The site on small ribosomal subunit protein bS6 from Chloroflexota poses a problem of mixed chemistry. Its β-strands and adjoining loops expose aromatic and aliphatic side chains among acids and arginines, so a binder must cover nonpolar surface while giving nearby charges and backbone groups suitable partners. The binder here is a nanobody. All structures and outcomes described are model predictions, not experimental findings.

Target sequence: MRNYELTVIVSPEVEEEALEGAIDKVKQFVAAGGGQVTNVDIWGRRRLAYPIRKHLEGYYAVIQAQISQEALPELERNLKLSEDVIRYLLVRLDA

Starting nanobody: DVQLVESGGGLVQPGGSLRLSCAASESISSSFYMAWYRQGPGEQRELVAVITSSGGTKYADSVKGRFTISRDNAKNMVYLLMSNLRPEDTAVYYCNRGELGPWGQGTQVTVSS

Predicted complex (target, then binder):
Amino acid sequence: MRNYELTVIVSPEVEEEALEGAIDKVKQFVAAGGGQVTNVDIWGRRRLAYPIRKHLEGYYAVIQAQISQEALPELERNLKLSEDVIRYLLVRLDA
Amino acid sequence: DVQLVESGGGLVQPGGSLRLSCAASESISSSFYMAWYRQGPGEQRELVAVITSSGGTKYADSVKGRFTISRDNAKNMVYLLMSNLRPEDTAVYYCNRGELGPWGQGTQVTVSS
Repeated sequence: MRNYELTVIVSPEVEEEALEGAIDKVKQFVAAGGGQVTNVDIWGRRRLAYPIRKHLEGYYAVIQAQISQEALPELERNLKLSEDVIRYLLVRLDA
Repeated sequence: DVQLVESGGGLVQPGGSLRLSCAASESISSSFYMAWYRQGPGEQRELVAVITSSGGTKYADSVKGRFTISRDNAKNMVYLLMSNLRPEDTAVYYCNRGELGPWGQGTQVTVSS
């Protein structure tokens, strides 16, 4: 298990009332690989530096999690297939 | 909105080194990551390096082992130390906060003999 920071940008087409559910699905992707989410910081709707899938805005969230190296490929596959997540960035925090 | 000003670019010979700087108008010590991007002639802008607020780093494969991203939160600065430069590294380099707008003007790096 290693510490990761996972940044996600959720589609602006997701209703604000459904945003927490979209984030919960991301947390479930982590848990499915045996990982553990340790913190979620939801920043809300933000203007993007460039269009992502033609969107100029998105909901920005930062997730801290413990994830095994073996679970990363499936986690990334689930994130890439998600309709709600338009962008993600996964960064390992410790060497 | 944070304003970002890139500097430190220039003309350098292959194998040379440069240090790029990114000055932010506001504190960057939040939970956002900071990043360097580059855009070569006729190419799309690509992610080069990332540094999180807690010091985690990630690099594009093309620059691993040659580039080092760092930050100085007290000065609101982000740096990119580029070593063993190649002609393929020629690009305009931009820093950015968590992919949030807007972009700065960038700083040109040209690697040629």

Residues are numbered sequentially along each chain, not by an antibody convention. Each variant is built on the baseline, the best design up to that point, and compared with it.

## Variant 1: Asn96Tyr/Gly101Asn

In the binder's CDR3, Asn96 grazes the target's Ala49, and Gly101 makes a backbone-to-backbone hydrogen bond with the target's Arg47. The binder bearing both substitutions is predicted to engage the target far less tightly than the baseline does. No reliable binding geometry emerges. The tyrosine may crowd the target loop around Ala49, but the two effects cannot be separated.

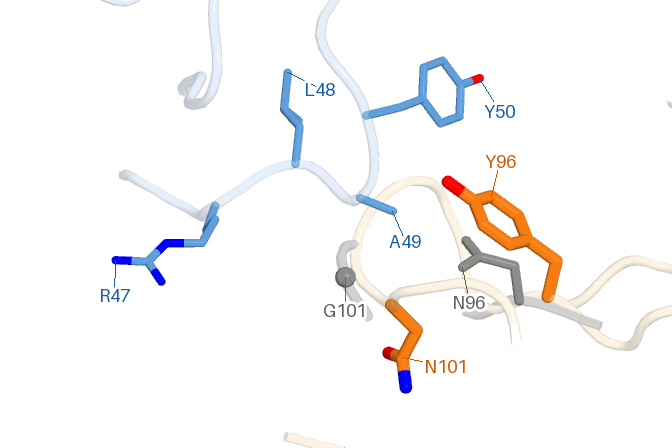
Gly101Asn and Asn96Tyr near target Arg47, Leu48, Ala49 and Tyr50, with old side chains in gray, new ones in orange and target residues in blue. Each close-up shows one of several predicted models, with close polar atoms joined by dashes; some don't hold up in repeat predictions, and the text doesn't count them.

## Variant 2: Tyr33Leu/Thr57Asp

Tyr33 in CDR1 rests against the target's Thr7 and Leu89, while Thr57 in CDR2 only brushes its Val91 and Arg92. The pair is predicted to be strongly affinity-reducing, and the binder cannot be placed with confidence. Leucine may be a poor substitute for a broad, flat ring, though the added charge at position 57 could also be responsible.

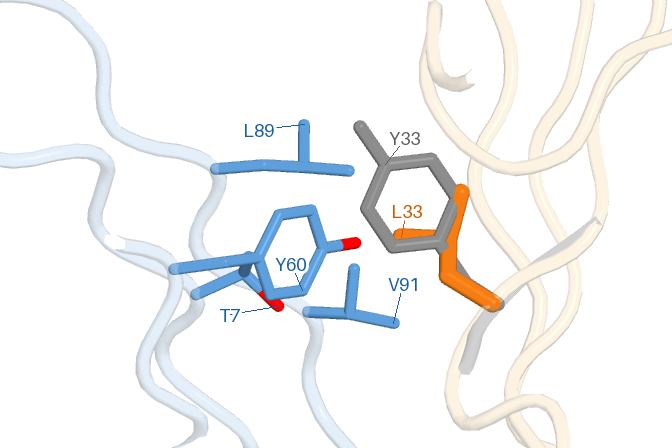
Tyr33Leu laid onto the earlier design's pose, with target Thr7, Tyr60, Leu89 and Val91.

## Variant 3: Ser31Lys/Tyr33Ile

Ser31 in CDR1 hydrogen-bonds to the target's Asp41 and Trp43, and Tyr33 covers its Thr7 and Leu89. As a result of these substitutions, predicted affinity is lost.

Lys31 forms a salt bridge with Asp41 and lies against Trp43, while Ile33 keeps Leu89 but no longer reaches Thr7. Elsewhere, the binder's Ser53 and Ser54 gain hydrogen bonds to the target's Glu5 and Gln64, respectively, and its Ser30 leaves Trp43. The new polar contacts may be too little compensation for the lost packing, although neither substitution can be blamed alone.

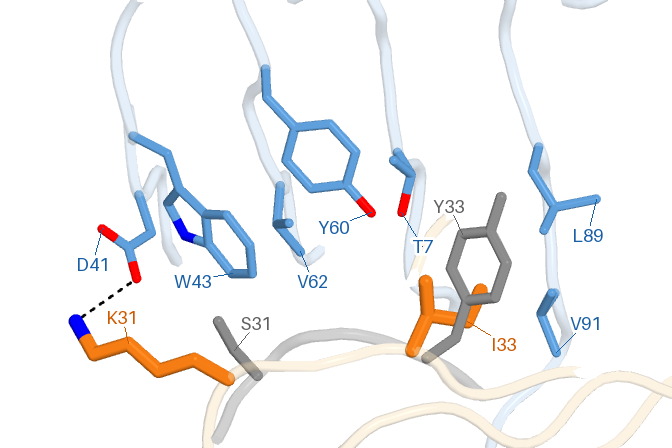
Ser31Lys and Tyr33Ile with target Thr7, Asp41, Trp43, Tyr60, Val62, Leu89 and Val91.

## Variant 4: Ser31Tyr/Phe32Tyr

Next to Ser31 and its hydrogen bonds to the target's Asp41 and Trp43, the binder's Phe32 nestles against the target rings of Trp43 and Tyr60. Versus the baseline, the double tyrosine variant is expected to bind far worse. It yields no dependable complex. Extra bulk at position 31, a hydroxyl added to the aromatic cluster, or both could be the cause.

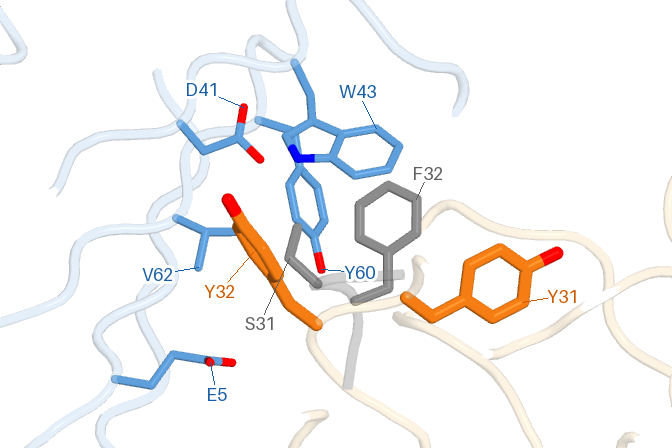
Phe32Tyr and Ser31Tyr laid onto the earlier design's pose, with target Glu5, Asp41, Trp43, Tyr60 and Val62.

## Variant 5: Ser53Ile

Ser53 in CDR2 makes only slight contact with the target's Glu5. The binder bearing isoleucine here is predicted to engage the target less tightly than the baseline does. Its placement is uncertain, so no contacts explain the loss, but a branched hydrocarbon is plausibly a poorer neighbor for a carboxylate than serine is.

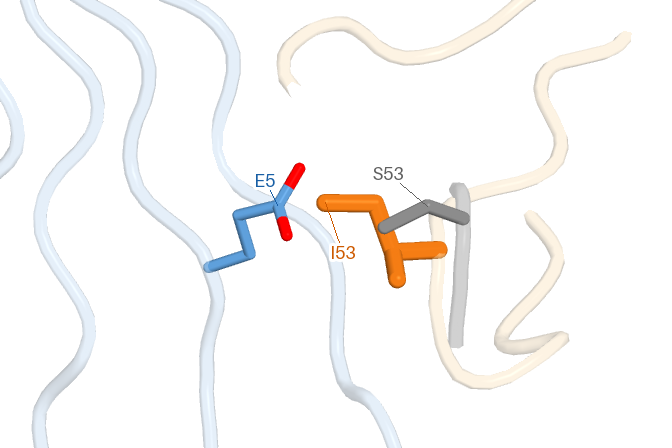
Ser53Ile laid onto the earlier design's pose, beside target Glu5.

## Variant 6: Ser31Phe/Gly56Met

Ser31 supplies hydrogen bonds to the target's Asp41 and Trp43, and Gly56 in CDR2 skims its Val91, Arg92 and Leu93. The computed effect of the pair is a large reduction in affinity, with no trustworthy pose to inspect. Phenylalanine cannot replace serine's hydrogen bonds, and methionine may disturb a turn that relies on glycine's flexibility. Either could account for the result.

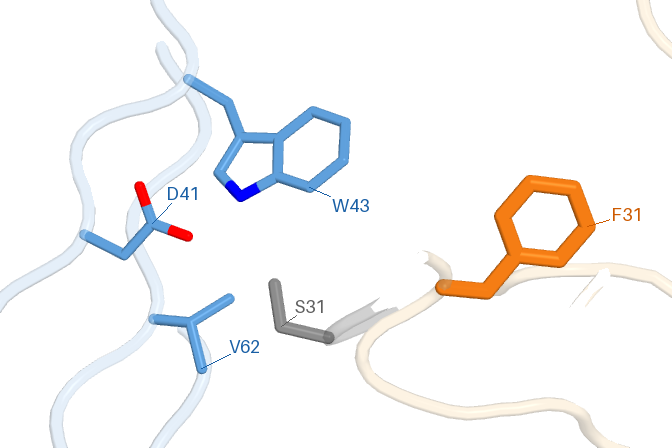
Ser31Phe laid onto the earlier design's pose, with target Asp41, Trp43 and Val62.

## Variant 7: Glu99Asp

Glu99 in CDR3 pairs its backbone with that of the target's Ala49, hydrogen-bonds to Tyr50, forms a salt bridge with Arg87 and leans on both of those side chains. With the substitution, predicted affinity is gained.

Asp99 preserves all these interactions, and the binder's framework Tyr37 gains a hydrogen bond to the target's Tyr50. Being a methylene shorter, aspartate may hold the same charge with less flexibility and let the framework settle closer. Glu99Asp is carried forward into the baseline.

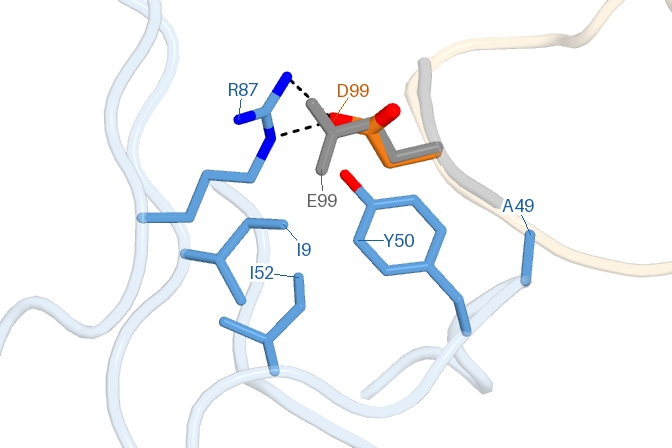
Glu99Asp with target Ile9, Ala49, Tyr50, Ile52 and Arg87.

## Variant 8: Ser53Trp

Ser53 still sits at the margin of the interface, just reaching the target's Glu5. Versus the new baseline, Ser53Trp is predicted to bind far worse.

The indole makes no more of Glu5 than serine does. Meanwhile, the binder loses the hydrogen bonds from Ser31 to the target's Asp41 and from Tyr37 to its Tyr50, along with Thr52's contact with its Leu93. Such scattered losses suggest that the bulky ring shifts the whole binder.

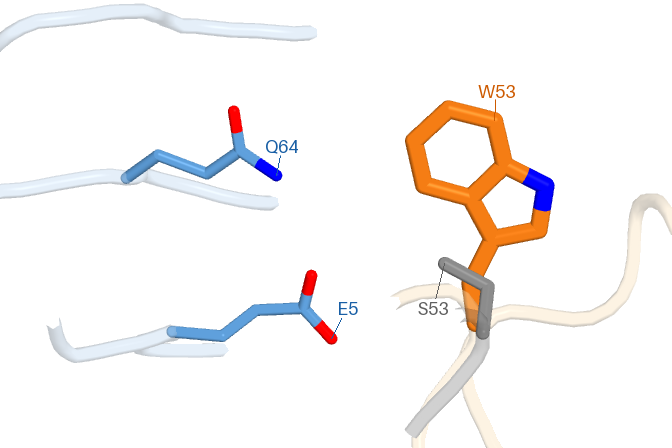
Ser53Trp with target Glu5 and Gln64.

## Variant 9: Ser53Ile

Isoleucine again replaces the serine that grazes the target's Glu5, now in the presence of Asp99. This binder is expected to engage the target less tightly than the baseline does.

Ile53 touches the target's Val62 and hydrogen-bonds through its backbone to Glu5, which also gains hydrogen bonds from the binder's Ser54. However, Ser31 parts from the target's Asp41 and Thr52 from its Leu93. Tryptophan causes these same losses, suggesting that a large side chain here displaces more useful contacts than it creates.

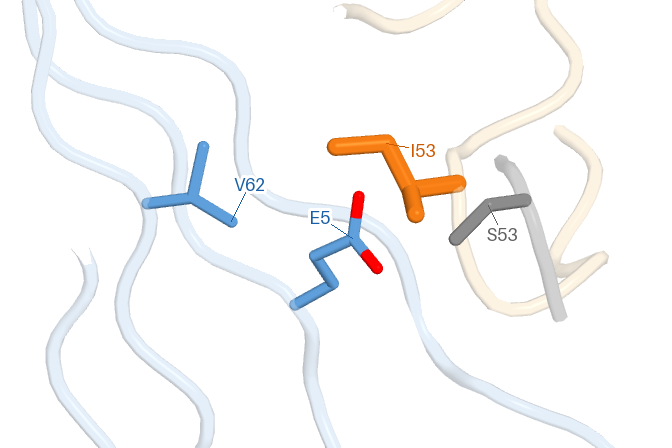
Ser53Ile with target Glu5 and Val62.

## Variant 10: Ser31Asn/Gly101Glu

In the baseline, Ser31 hydrogen-bonds to the target's Asp41 and rests on its Trp43, while Gly101 meets its Arg47 through the backbone alone. The pair is predicted to be affinity-enhancing.

Asn31 retains both of serine's partners and also reaches the target's Val62. Glu101 keeps the backbone hydrogen bond, lies along Arg47 and forms a salt bridge with it. Each substitution adds contact while preserving what is already there, a likely reason for the gain, though their shares are unknown. Both join Asp99 in the baseline.

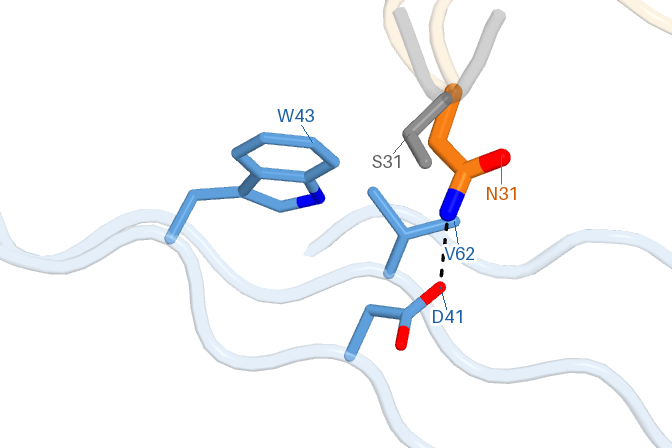
Ser31Asn with target Asp41, Trp43 and Val62.

## Variant 11: Thr57Arg

The binder's Thr57 has only glancing contact with the target's Val91 and Arg92. As a result of Thr57Arg, computed affinity falls.

Arginine engages these residues no more closely, and the binder's Thr52 loses contact with the target's Leu93. A positive charge near Arg92 may be unfavorable, or CDR2 may shift without the β-branched threonine.

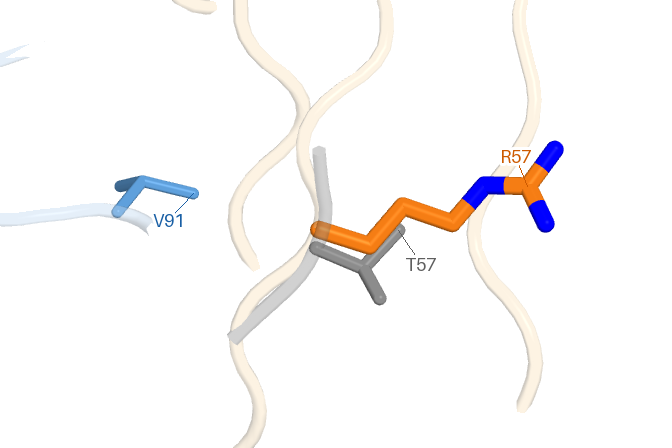
Thr57Arg beside target Val91.

## Variant 12: Phe32Tyr

The binder's Phe32 contacts the target's Trp43 and Tyr60. Versus the baseline, Phe32Tyr is predicted to bind far worse.

Tyr32 keeps Tyr60 and gains a hydrogen bond to the target's Arg46, but gives up Trp43. Accommodating the hydroxyl seems to draw the ring away from the indole, trading valuable aromatic packing for a polar bond that competes with water. This substitution may also contribute to the loss in variant 4.

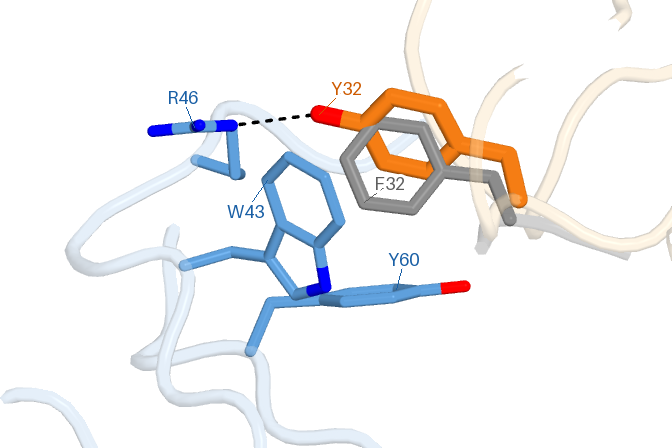
Phe32Tyr with target Trp43, Arg46 and Tyr60.

## Variant 13: Thr52Ile/Gly98Glu

Thr52 in CDR2 fits against the target's Glu5, Val91 and Leu93, and the backbone of Gly98 in CDR3 hydrogen-bonds to its Tyr60. The binder bearing both substitutions is predicted to engage the target far less tightly, and no credible arrangement is found. There may be no room for a side chain at position 98, or isoleucine may suit Glu5 poorly. The pair does not distinguish these possibilities.

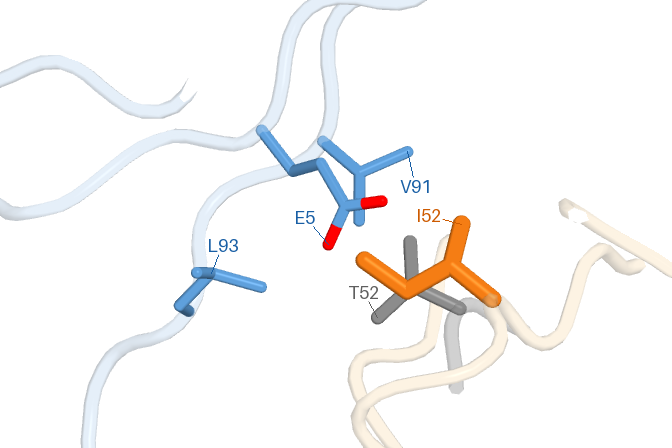
Thr52Ile with target Glu5, Val91 and Leu93.

## Variant 14: Tyr33Phe/Asp99Gly

Tyr33 lies over the target's Thr7 and Leu89, while Asp99 engages its Ala49, Tyr50 and Arg87. The modelled effect of the pair is sharply affinity-reducing.

Phe33 maintains tyrosine's contacts. Gly99 keeps only the backbone hydrogen bond to Ala49, losing the salt bridge to Arg87 and all contact with Tyr50. The binder's Tyr37 now touches Tyr50 without hydrogen-bonding to it. The dismantled polar network is the likelier cause of the loss.

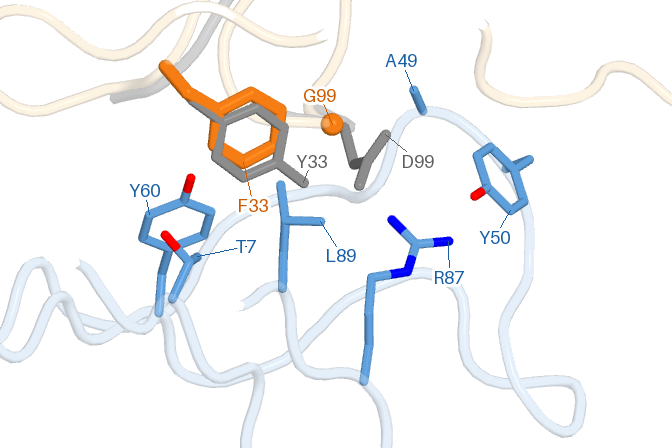
Asp99Gly and Tyr33Phe with target Thr7, Ala49, Tyr50, Tyr60, Arg87 and Leu89.

## Variant 15: Asn31Tyr/Gly56Glu

Asn31 hydrogen-bonds to the target's Asp41 and contacts its Trp43 and Val62, whereas Gly56 lightly touches its Val91, Arg92 and Leu93. With these substitutions, much predicted affinity is lost, and the binder finds no convincing position. Every variant with a ring at position 31 fares this way, which hints at limited space. Each carries another substitution, however, here the replacement of a possible turn glycine.

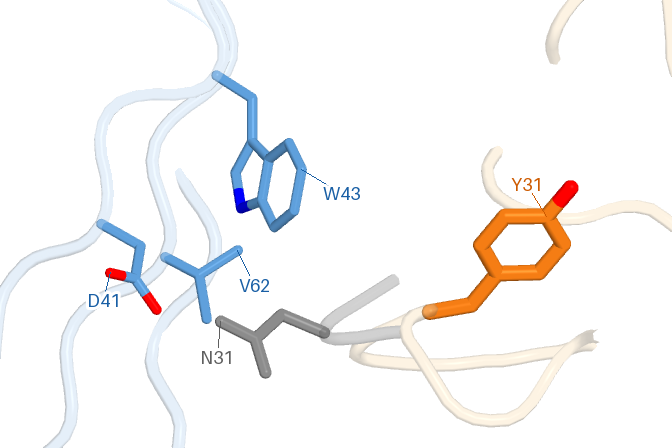
Asn31Tyr laid onto the earlier design's pose, with target Asp41, Trp43 and Val62.

## Variant 16: Tyr33Phe

This substitution removes just the hydroxyl from the binder ring that covers the target's Thr7 and Leu89. Versus the baseline, Tyr33Phe is predicted to bind about equally well.

Phe33 keeps both contacts, so the hydroxyl appears dispensable. This points to Asp99Gly as the main source of the loss in variant 14. The baseline retains tyrosine.

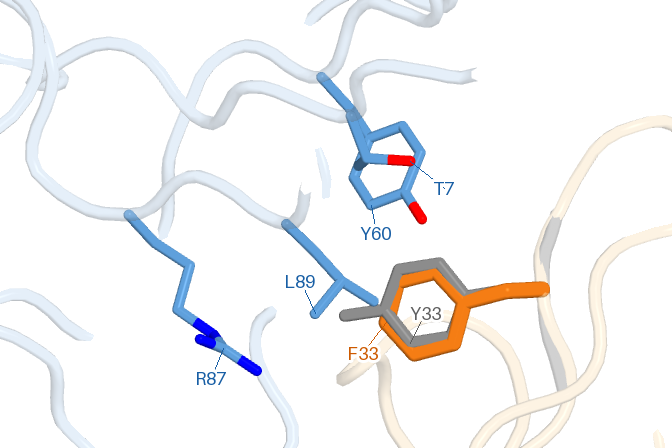
Tyr33Phe with target Thr7, Tyr60, Arg87 and Leu89.

## The resulting design

The best design is variant 10, which differs from the start by Ser31Asn/Glu99Asp/Gly101Glu. It is predicted to bind far better than the starting nanobody, with moderate confidence in the modelled interface.

Final sequence: DVQLVESGGGLVQPGGSLRLSCAASESISSNFYMAWYRQGPGEQRELVAVITSSGGTKYADSVKGRFTISRDNAKNMVYLLMSNLRPEDTAVYYCNRGDLEPWGQGTQVTVSS

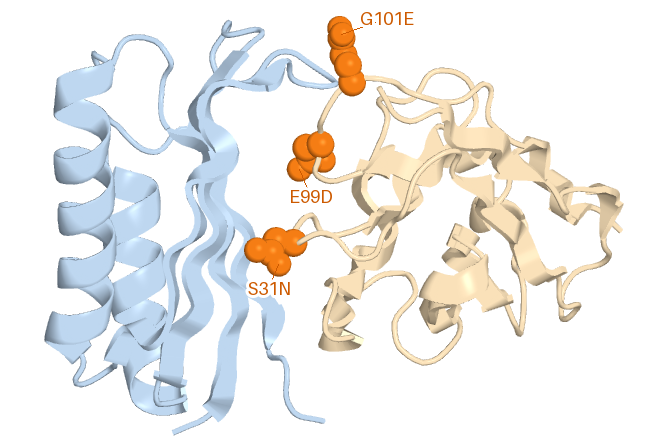
The whole final complex, with the target in pale blue, the binder in pale orange and side chains that differ from the start as orange spheres.

## What this target asks of a binder

In CDR3, the predictions favor acids facing the target's arginines. Aspartate is preferred to glutamate at position 99, where it meets Arg87 and Tyr50, and Glu101 pairs with Arg47. Around them, the binder's Gly98 and Leu100 contact the target's Tyr60, and framework Tyr37 and Trp103 engage its Tyr50.

In CDR1, they favor phenylalanine at position 32, against the target's Trp43 and Tyr60, and either tyrosine or phenylalanine at position 33, over its Thr7 and Leu89. A compact polar residue suits position 31 beside the target's Asp41, although asparagine's advantage is seen only together with Glu101.

In CDR2, they favor keeping Ser53 and Thr57. The binder's Val50, Thr52 and Lys58 hold the target strand running from Leu89 toward Leu93, but are not tested individually.

The predictions argue against a hydroxyl on ring 32, large hydrophobic residues at 53, arginine at 57 and removal of the acid at 99. Rings at 31, aliphatic residues at 33, tyrosine at 96 and replacements of Gly56 or Gly98 are also suspect, though only on evidence from paired substitutions. Across this site, a new hydrogen bond or salt bridge is favored when the existing contacts survive alongside it.